Client: The target is the chaperone NapD from Rhodocyclales: MNTTASEAISISSLIVGAQPAKAAAVRASLGTLAGVEVHAVTEDGRMIVTVEAASDDATVQAFETIRRLPGVLSAAMVYHRYESDPDGEV

The starting binder is this nanobody: QVQLVESGGGLVQAGGSLRLSCAASRSIDILVNAGWYRQAPGKQRELVADIGIKGNTRYADSVKGRFTIARDNAKNTAYLQMNSLKPEDTAVYYCNAEIVDGTILYLWGQGTQVTVSS

Predicted starting complex, target first:
């Protein structure tokens, strides 16, 4: 239930695996999903992906959607984090 | 044989500051996620702070407002700025990171001692 003005955004990191020949198609499919971003693709077809979602349930549903995309061989969540404080402090 | 290299630890008076750095031993493709864990004698290793590829951060309650984690993506380096240090911050601090270097690697540093005297 979202009853306040502030929203917590959950950011999760995933490794998504695809056959190398299907990696471009999988990346394109991932690009259609709200809150999903591909940051890197390795030579063996694995992708570093983040999922931004408003709740743990939304994160789980996004994860399940990704696992069922055509060409996806595996998806594993590595970390689950909430939105950070402002960047730029060193 | 990529390794994580920590620097910046040492002995400091209470109320002082230290800045820890964590970098790969050679050039890598991407620093994905990085974090600092600490372990005092007789205690379990605990998360201090981590930072994700989107700049998203997480802090242990005991360090919020005093410690700041940051990353420099051009150098693939993570930093932990530790201010207002207390004797209870005394521990070995370990860097842990997920990197891309042709493939995906999960690495721990060797640890750096931080000692805060009263």
């Amino acid at each position: 239930m979202n009853t306040t003005a502030s929203e917590a955004i959950s950011i999760s990191s995933l490794i998504v695996g695809a056959q190398p020949a299907k990696a471009a198609a999988v990346r394109a499919s991932l690009g259609t999903l709200a809150g999903v971003e591909v940051h890197a693709v390795t030579e063996d077809g694995r992708m570093i992906v983040t999922v931004e979602a408003a709740s743990d349930d939304a994160t789980v549903q996004a994860f399940e959607t990704i696992r069922r995309l055509p060409g996806v061989l595996s998806a594993a969540m590595v970390y689950h984090r909430y939105e950070s404080d402002p960047d730029g402090e060193v | 044989q990529v390794q994580l290299v920590e620097s910046g630890g040492g002995l400091v008076q209470a109320g002082g500051s230290l800045r820890l750095s964590c970098a790969a031993s050679r050039s890598i493709d991407i620093l994905v996620n990085a974090g600092w864990y600490r372990q005092a004698p007789g205690k379990q290793r605990e998360l201090v702070a981590d930072i994700g590829i989107k700049g998203n951060t997480r802090y242990a309650d005991s360090v919020k407002g005093r410690f700041t984690i940051a990353r420099d993506n051009a150098k693939n380096t993570a930093y932990l700025q530790m201010n207002s240090l207390k004797p209870e911050d005394t521990a070995v601090y370990y860097c842990n990171a997920e990197i891309v270097d042709g493939t995906i690697l999960y690495l721990w540093g060797q640890g750096t001692q931080v000692t805060v005297s009263s």

Where does it sit?

Consultant: Against NapD's strands. CDR1 and CDR3 cover a hydrophobic patch around target Ile15, Ile48 and Val78, while CDR2 reaches target Ile11, His39 and nearby charged residues. Numbering is sequential along each chain. Every structure and outcome here is a computer prediction, not a measurement.

Client: What about a candidate with leucine in place of Ile30, isoleucine in place of Val32 and threonine in place of Asp50?

Consultant: It ranks higher than the start and becomes the reference, the design to build on and compare against. In CDR1, Leu30 reaches target Ile48, and Ile32 adds target Val78. In CDR2, position 50 trades a salt bridge with target Arg81 for packing against His80. Fuller hydrophobic coverage may help, but the pose shifts and no single edit can be credited.

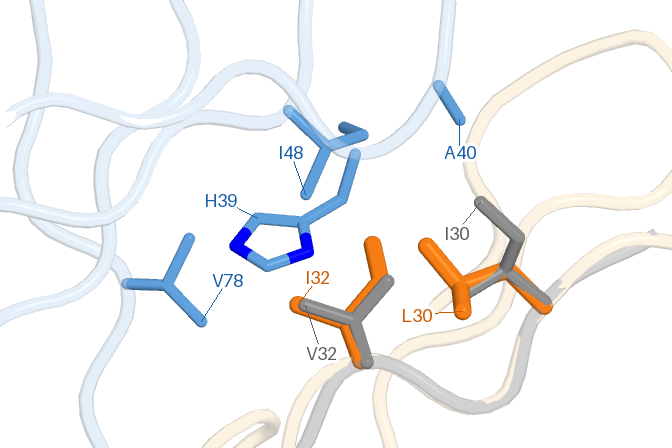
Leucine in place of Ile30 and isoleucine in place of Val32 near target Ile48 and Val78, with old side chains gray, new ones orange and target residues blue. These views use one predicted model apiece and draw its polar contacts as dashes; a bond that most other predictions lack is treated as absent in the text.

Client: And lysine in place of Gly102, in CDR3?

Consultant: The rank is about the same, so the reference stays. Glycine's backbone hydrogen bond with target Glu43 gives way to glancing contact with target Thr42 and Glu43.

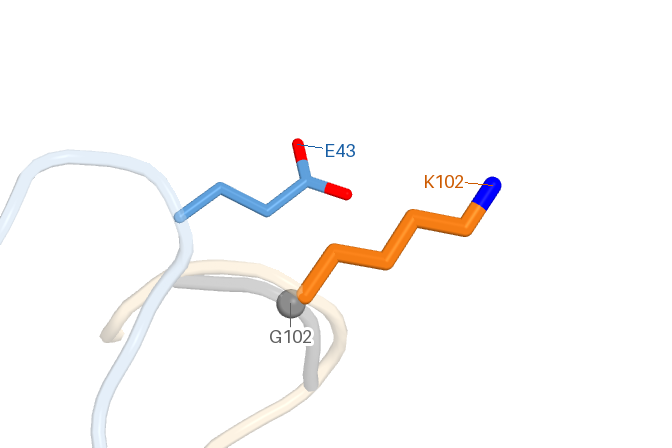
Lysine in place of Gly102, beside target Glu43.

Client: Leucine in place of Lys54, in CDR2?

Consultant: It ranks level and is not kept. Leucine preserves the packing against target Ile11 and Thr50 but forfeits salt bridges to Glu37 and Glu52, suggesting that packing matters more here than charge.

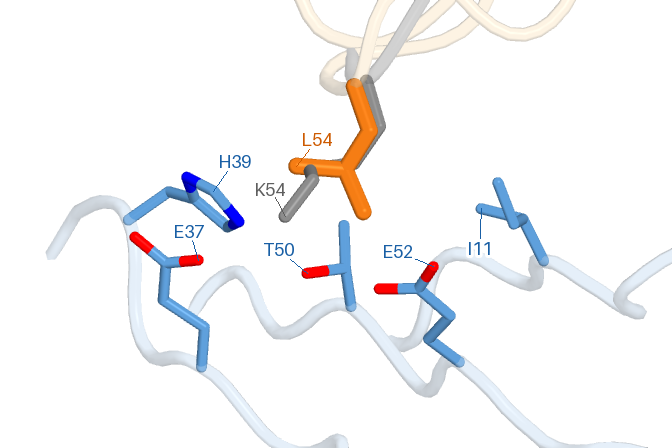
Leucine in place of Lys54, among target Ile11, Glu37, Thr50 and Glu52.

Client: Phenylalanine in place of Ile104, in CDR3?

Consultant: That ranks lower. Isoleucine nestles among target Ile15, Thr42, Arg46 and Ile48, whereas the ring, probably too bulky, retains only Ile15. Binder Thr103 also loses its hydrogen bond to target Arg46.

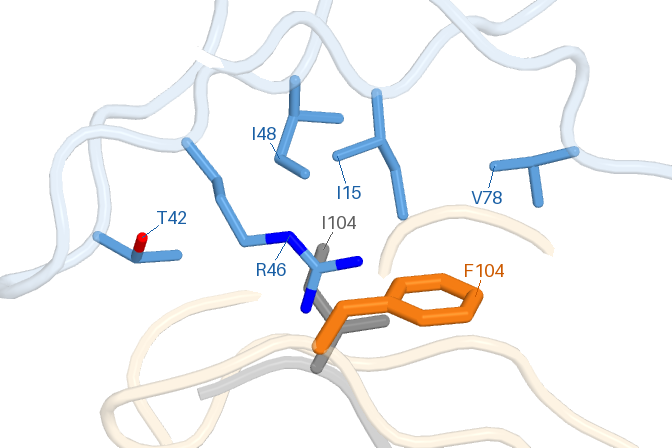
Phenylalanine in place of Ile104, by target Ile15, Thr42, Arg46 and Ile48.

Client: Valine in place of Gly35, in CDR1?

Consultant: The rank hardly moves, and glycine stays. A faint contact with target His80 disappears, as do hydrogen bonds from binder Asn33 and Asn96 to target Ser13 and His80, apparently at little cost.

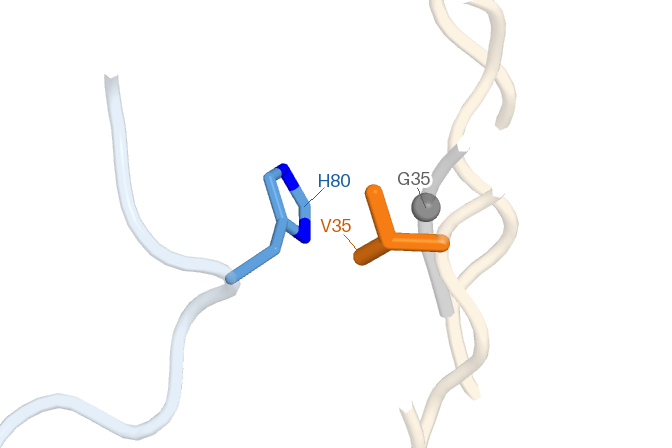
Valine in place of Gly35, near target His80.

Client: Asparagine in place of Gly102?

Consultant: It ties with the reference, which stands. The hydrogen bond to target Glu43 persists, and since it joins two backbones, it need not depend on the side chain.

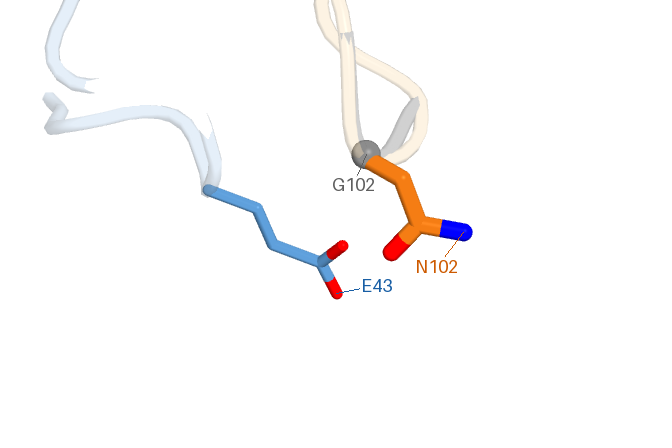
Asparagine in place of Gly102, beside target Glu43.

Client: Asparagine in place of Gly35?

Consultant: This candidate ranks higher and is the new reference. The contacts do not explain why: Asn35 has no steady target partner, and binder Thr50 and Asn96 both lose touch with target His80.

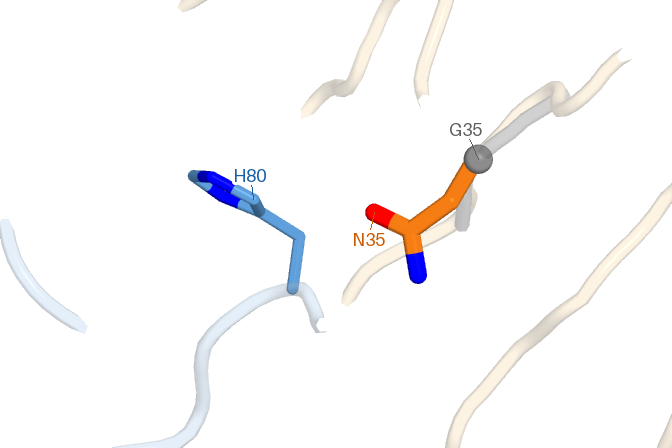
Asparagine in place of Gly35, near target His80.

Client: How does lysine in place of Gly102 fare on this reference?

Consultant: It ranks about equal and is left out. Here lysine keeps the backbone bond and also leans on target Glu43, to no evident benefit.

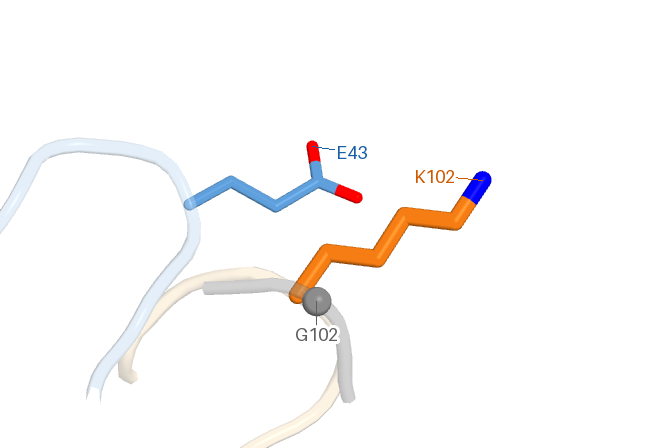
Lysine in place of Gly102, with target Glu43.

Client: Methionine in place of Ile104?

Consultant: Methionine ranks lower. Like phenylalanine, it holds only target Ile15, and the bond from binder Thr103 to target Arg46 goes. Hydrophobicity alone seems insufficient in a spot that suits isoleucine's compact, branched shape.

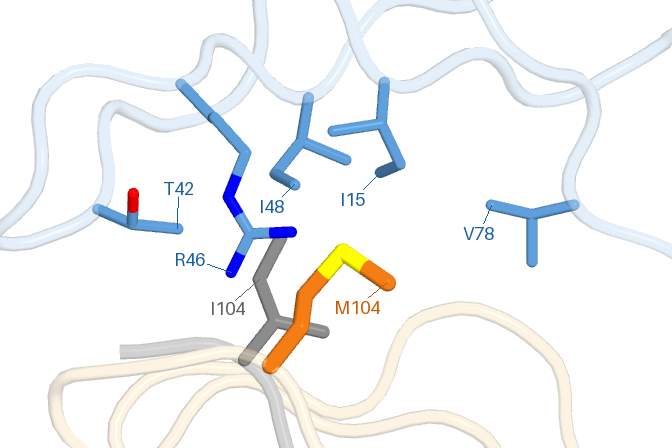
Methionine in place of Ile104, by target Ile15, Thr42, Arg46 and Ile48.

Client: Tyrosine in place of Arg58, in CDR2?

Consultant: There is no real change in rank, so arginine remains. It has no steady target contact in the reference, and tyrosine, in a shifted pose, merely grazes target Arg81.

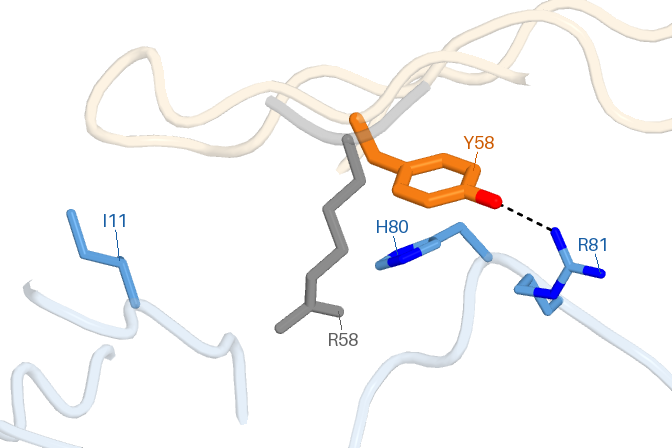
Tyrosine in place of Arg58, near target Ile11, His80 and Arg81.

Client: Phenylalanine in place of Asn56, in the same loop?

Consultant: That ranks far lower. The ring still touches target Ile11 but cannot make asparagine's hydrogen bond to its backbone. The pose shifts, and binder Lys54 comes off Ile11. A small polar side chain probably fits better.

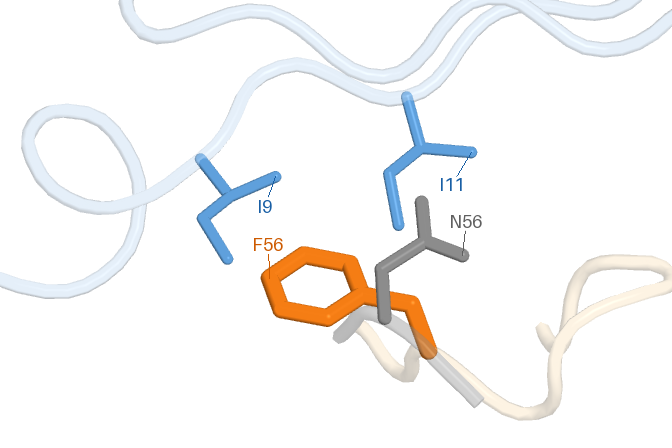
Phenylalanine in place of Asn56, near target Ile9 and Ile11.

Client: Valine in place of Lys54?

Consultant: The candidate ranks far lower. Valine keeps target Ile11 but loses target Thr50 and the Glu37 salt bridge, and the pose moves. Since uncharged leucine is tolerated on an earlier reference, valine's shorter reach is the likelier problem.

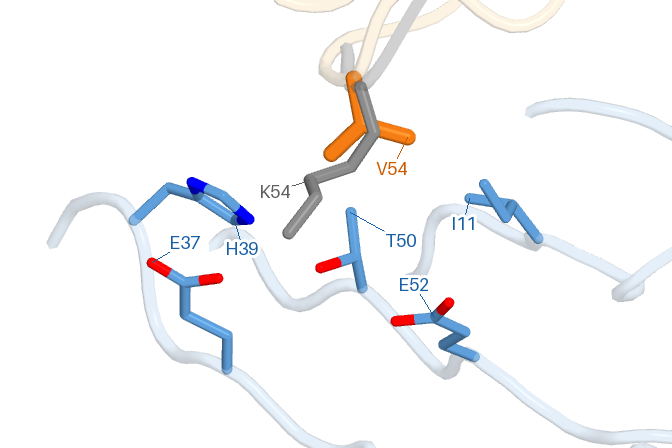
Valine in place of Lys54, among target Ile11, Glu37 and Thr50.

Client: What about glycine in place of Asn35, lysine in place of Gly102 and aspartate in place of Tyr106?

Consultant: Together they rank lower. In a shifted pose, contact with target His80 returns, but CDR3 loses its backbone bond to target Glu43 and the tyrosine's light touch on target Arg81. Undoing the helpful Asn35 may contribute, though the effects cannot be separated.

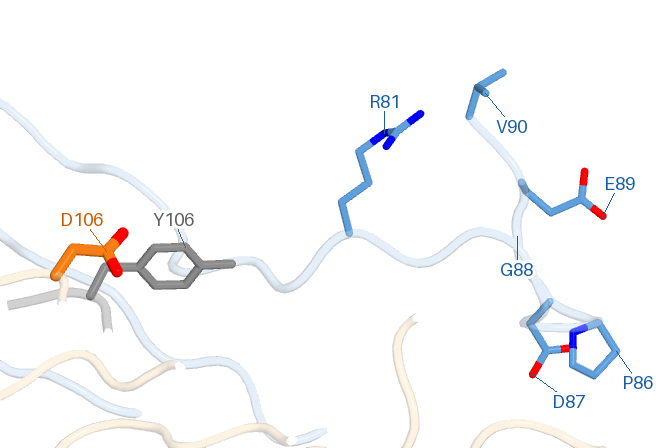
Aspartate in place of Tyr106, with target Arg81 and Pro86 through Val90.

Client: Leucine in place of Glu98, in CDR3?

Consultant: Leucine ranks higher and joins the reference. Both side chains rest against target Val78, but a nonpolar one plausibly avoids the cost of stripping water from a charge there. The pose also shifts, and binder Asn33 loses its hydrogen bond to target Ser13.

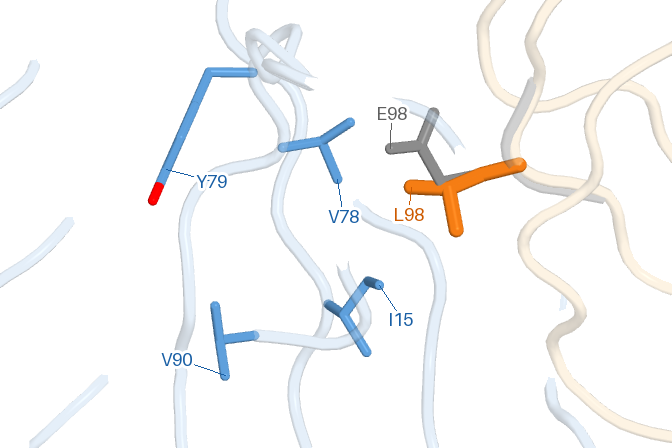
Leucine in place of Glu98, near target Ile15, Val78 and Tyr79.

Client: Glutamine in place of Ile53, in CDR2?

Consultant: It ranks far lower. Isoleucine lies against target His39 and Thr50, while the glutamine version cannot be placed reliably on NapD. That suggests this nonpolar packing is an anchor.

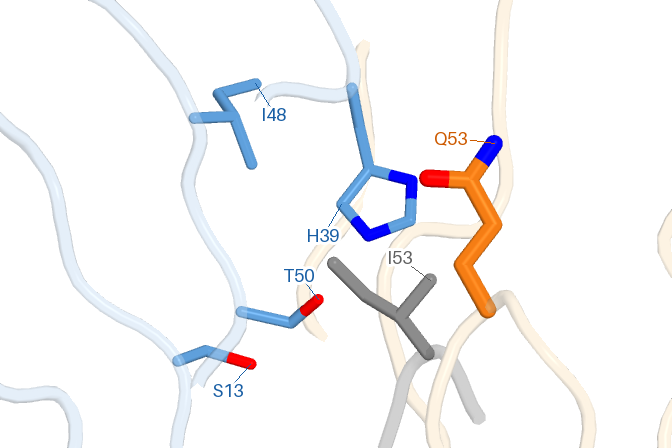
Glutamine in place of Ile53, with target His39 and Thr50.

Client: Threonine in place of Ile53, glutamine in place of Asn56 and tyrosine in place of Gly102?

Consultant: This combination ranks far lower. The original residues engage target His39, Thr50, Ile11 and Glu43, but the new arrangement is too uncertain to read. Losing binder Ile53 is a plausible cause, though not isolated here.

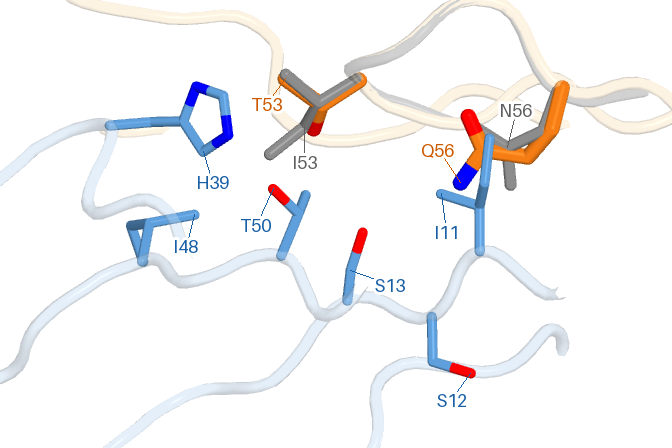
Threonine in place of Ile53 and glutamine in place of Asn56, overlaid on the reference pose near target Ile11, His39 and Thr50.

Client: Histidine in place of Ile53, phenylalanine in place of Asn56 and methionine in place of Ile104?

Consultant: Far lower in rank, with no dependable pose to show what becomes of the packing around target His39, Ile11 and Ile15. The edits at 56 and 104 each hurt alone, so histidine cannot take all the blame.

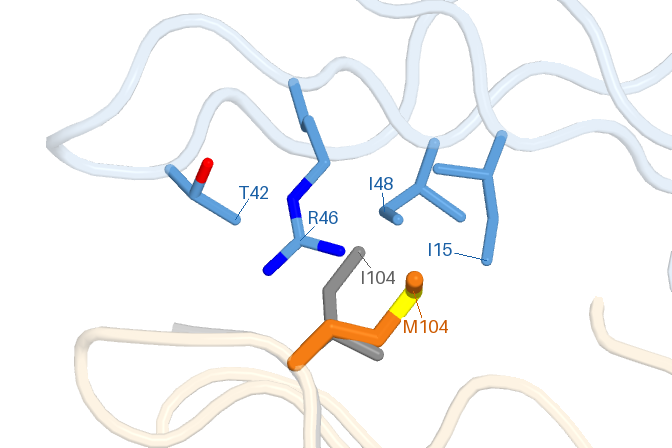
Methionine in place of Ile104, overlaid on the reference pose by target Ile15, Thr42, Arg46 and Ile48.

Client: Leucine in place of Asn33, tryptophan in place of Tyr59 and aspartate in place of Tyr106?

Consultant: The set ranks higher and is carried forward. Where Asn33 in CDR1 only brushes target Val78, leucine settles against target Tyr79. In CDR2, Trp59 reaches target Gly88, where tyrosine has no steady partner. Asp106 gives up a faint contact with target Glu83. The pose shifts, bringing binder Thr50 and Asn56 onto Tyr79 too. That cluster may explain the gain, but no edit is tested alone.

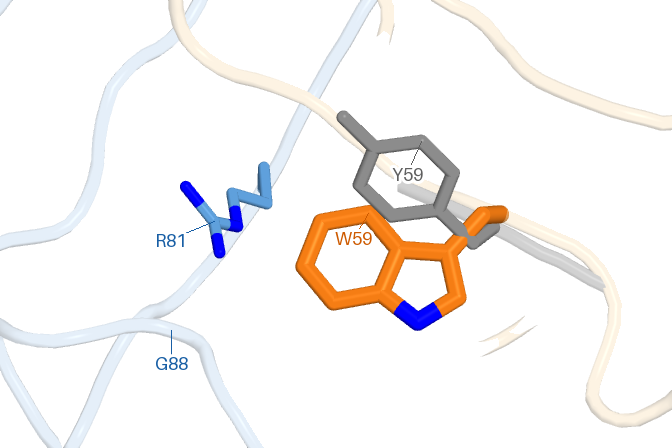
Tryptophan in place of Tyr59 near target Arg81 and Gly88, with the old binder overlaid on the new pose.

Client: Which design is best overall?

Consultant: That one, which ranks far higher than the start and has a confidently predicted interface. It carries Leu30, Ile32, Leu33, Asn35, Thr50, Trp59, Leu98 and Asp106: QVQLVESGGGLVQAGGSLRLSCAASRSIDLLILANWYRQAPGKQRELVATIGIKGNTRWADSVKGRFTIARDNAKNTAYLQMNSLKPEDTAVYYCNALIVDGTILDLWGQGTQVTVSS

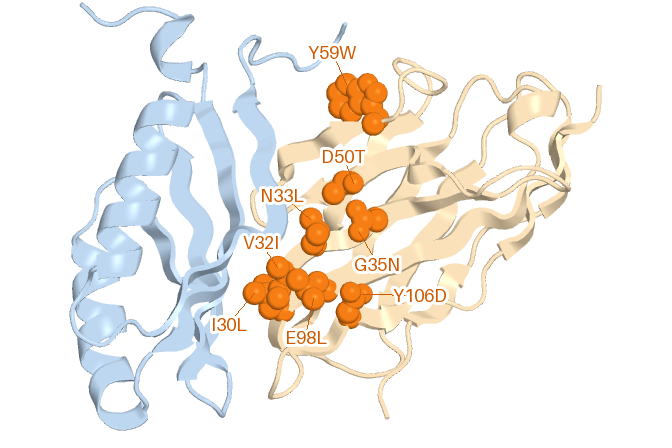
The final complex, with NapD pale blue, the nanobody pale orange and side chains that differ from the start as orange spheres.

Client: So what does NapD want from a binder?

Consultant: The predictions favor well-fitted aliphatic side chains across its strands. Binder Ile53 against target His39 and Thr50, and binder Ile104 beside target Ile15 and Ile48, look like anchors. Binder Leu30, Ile32 and Val100 cover target Ile48, while binder Leu98 and Leu33 meet target Val78 and Tyr79.

They also favor enough reach at binder position 54, from lysine or leucine, and asparagine at 56 and 35, the latter for unclear reasons. Backbone hydrogen bonds tie binder residues 56 to 58 to target Tyr79 through Arg81, and binder Gly102 to target Glu43, where lysine or asparagine adds nothing. The edits to avoid are a polar residue at 53, short valine at 54, phenylalanine at 56, and phenylalanine or methionine at 104.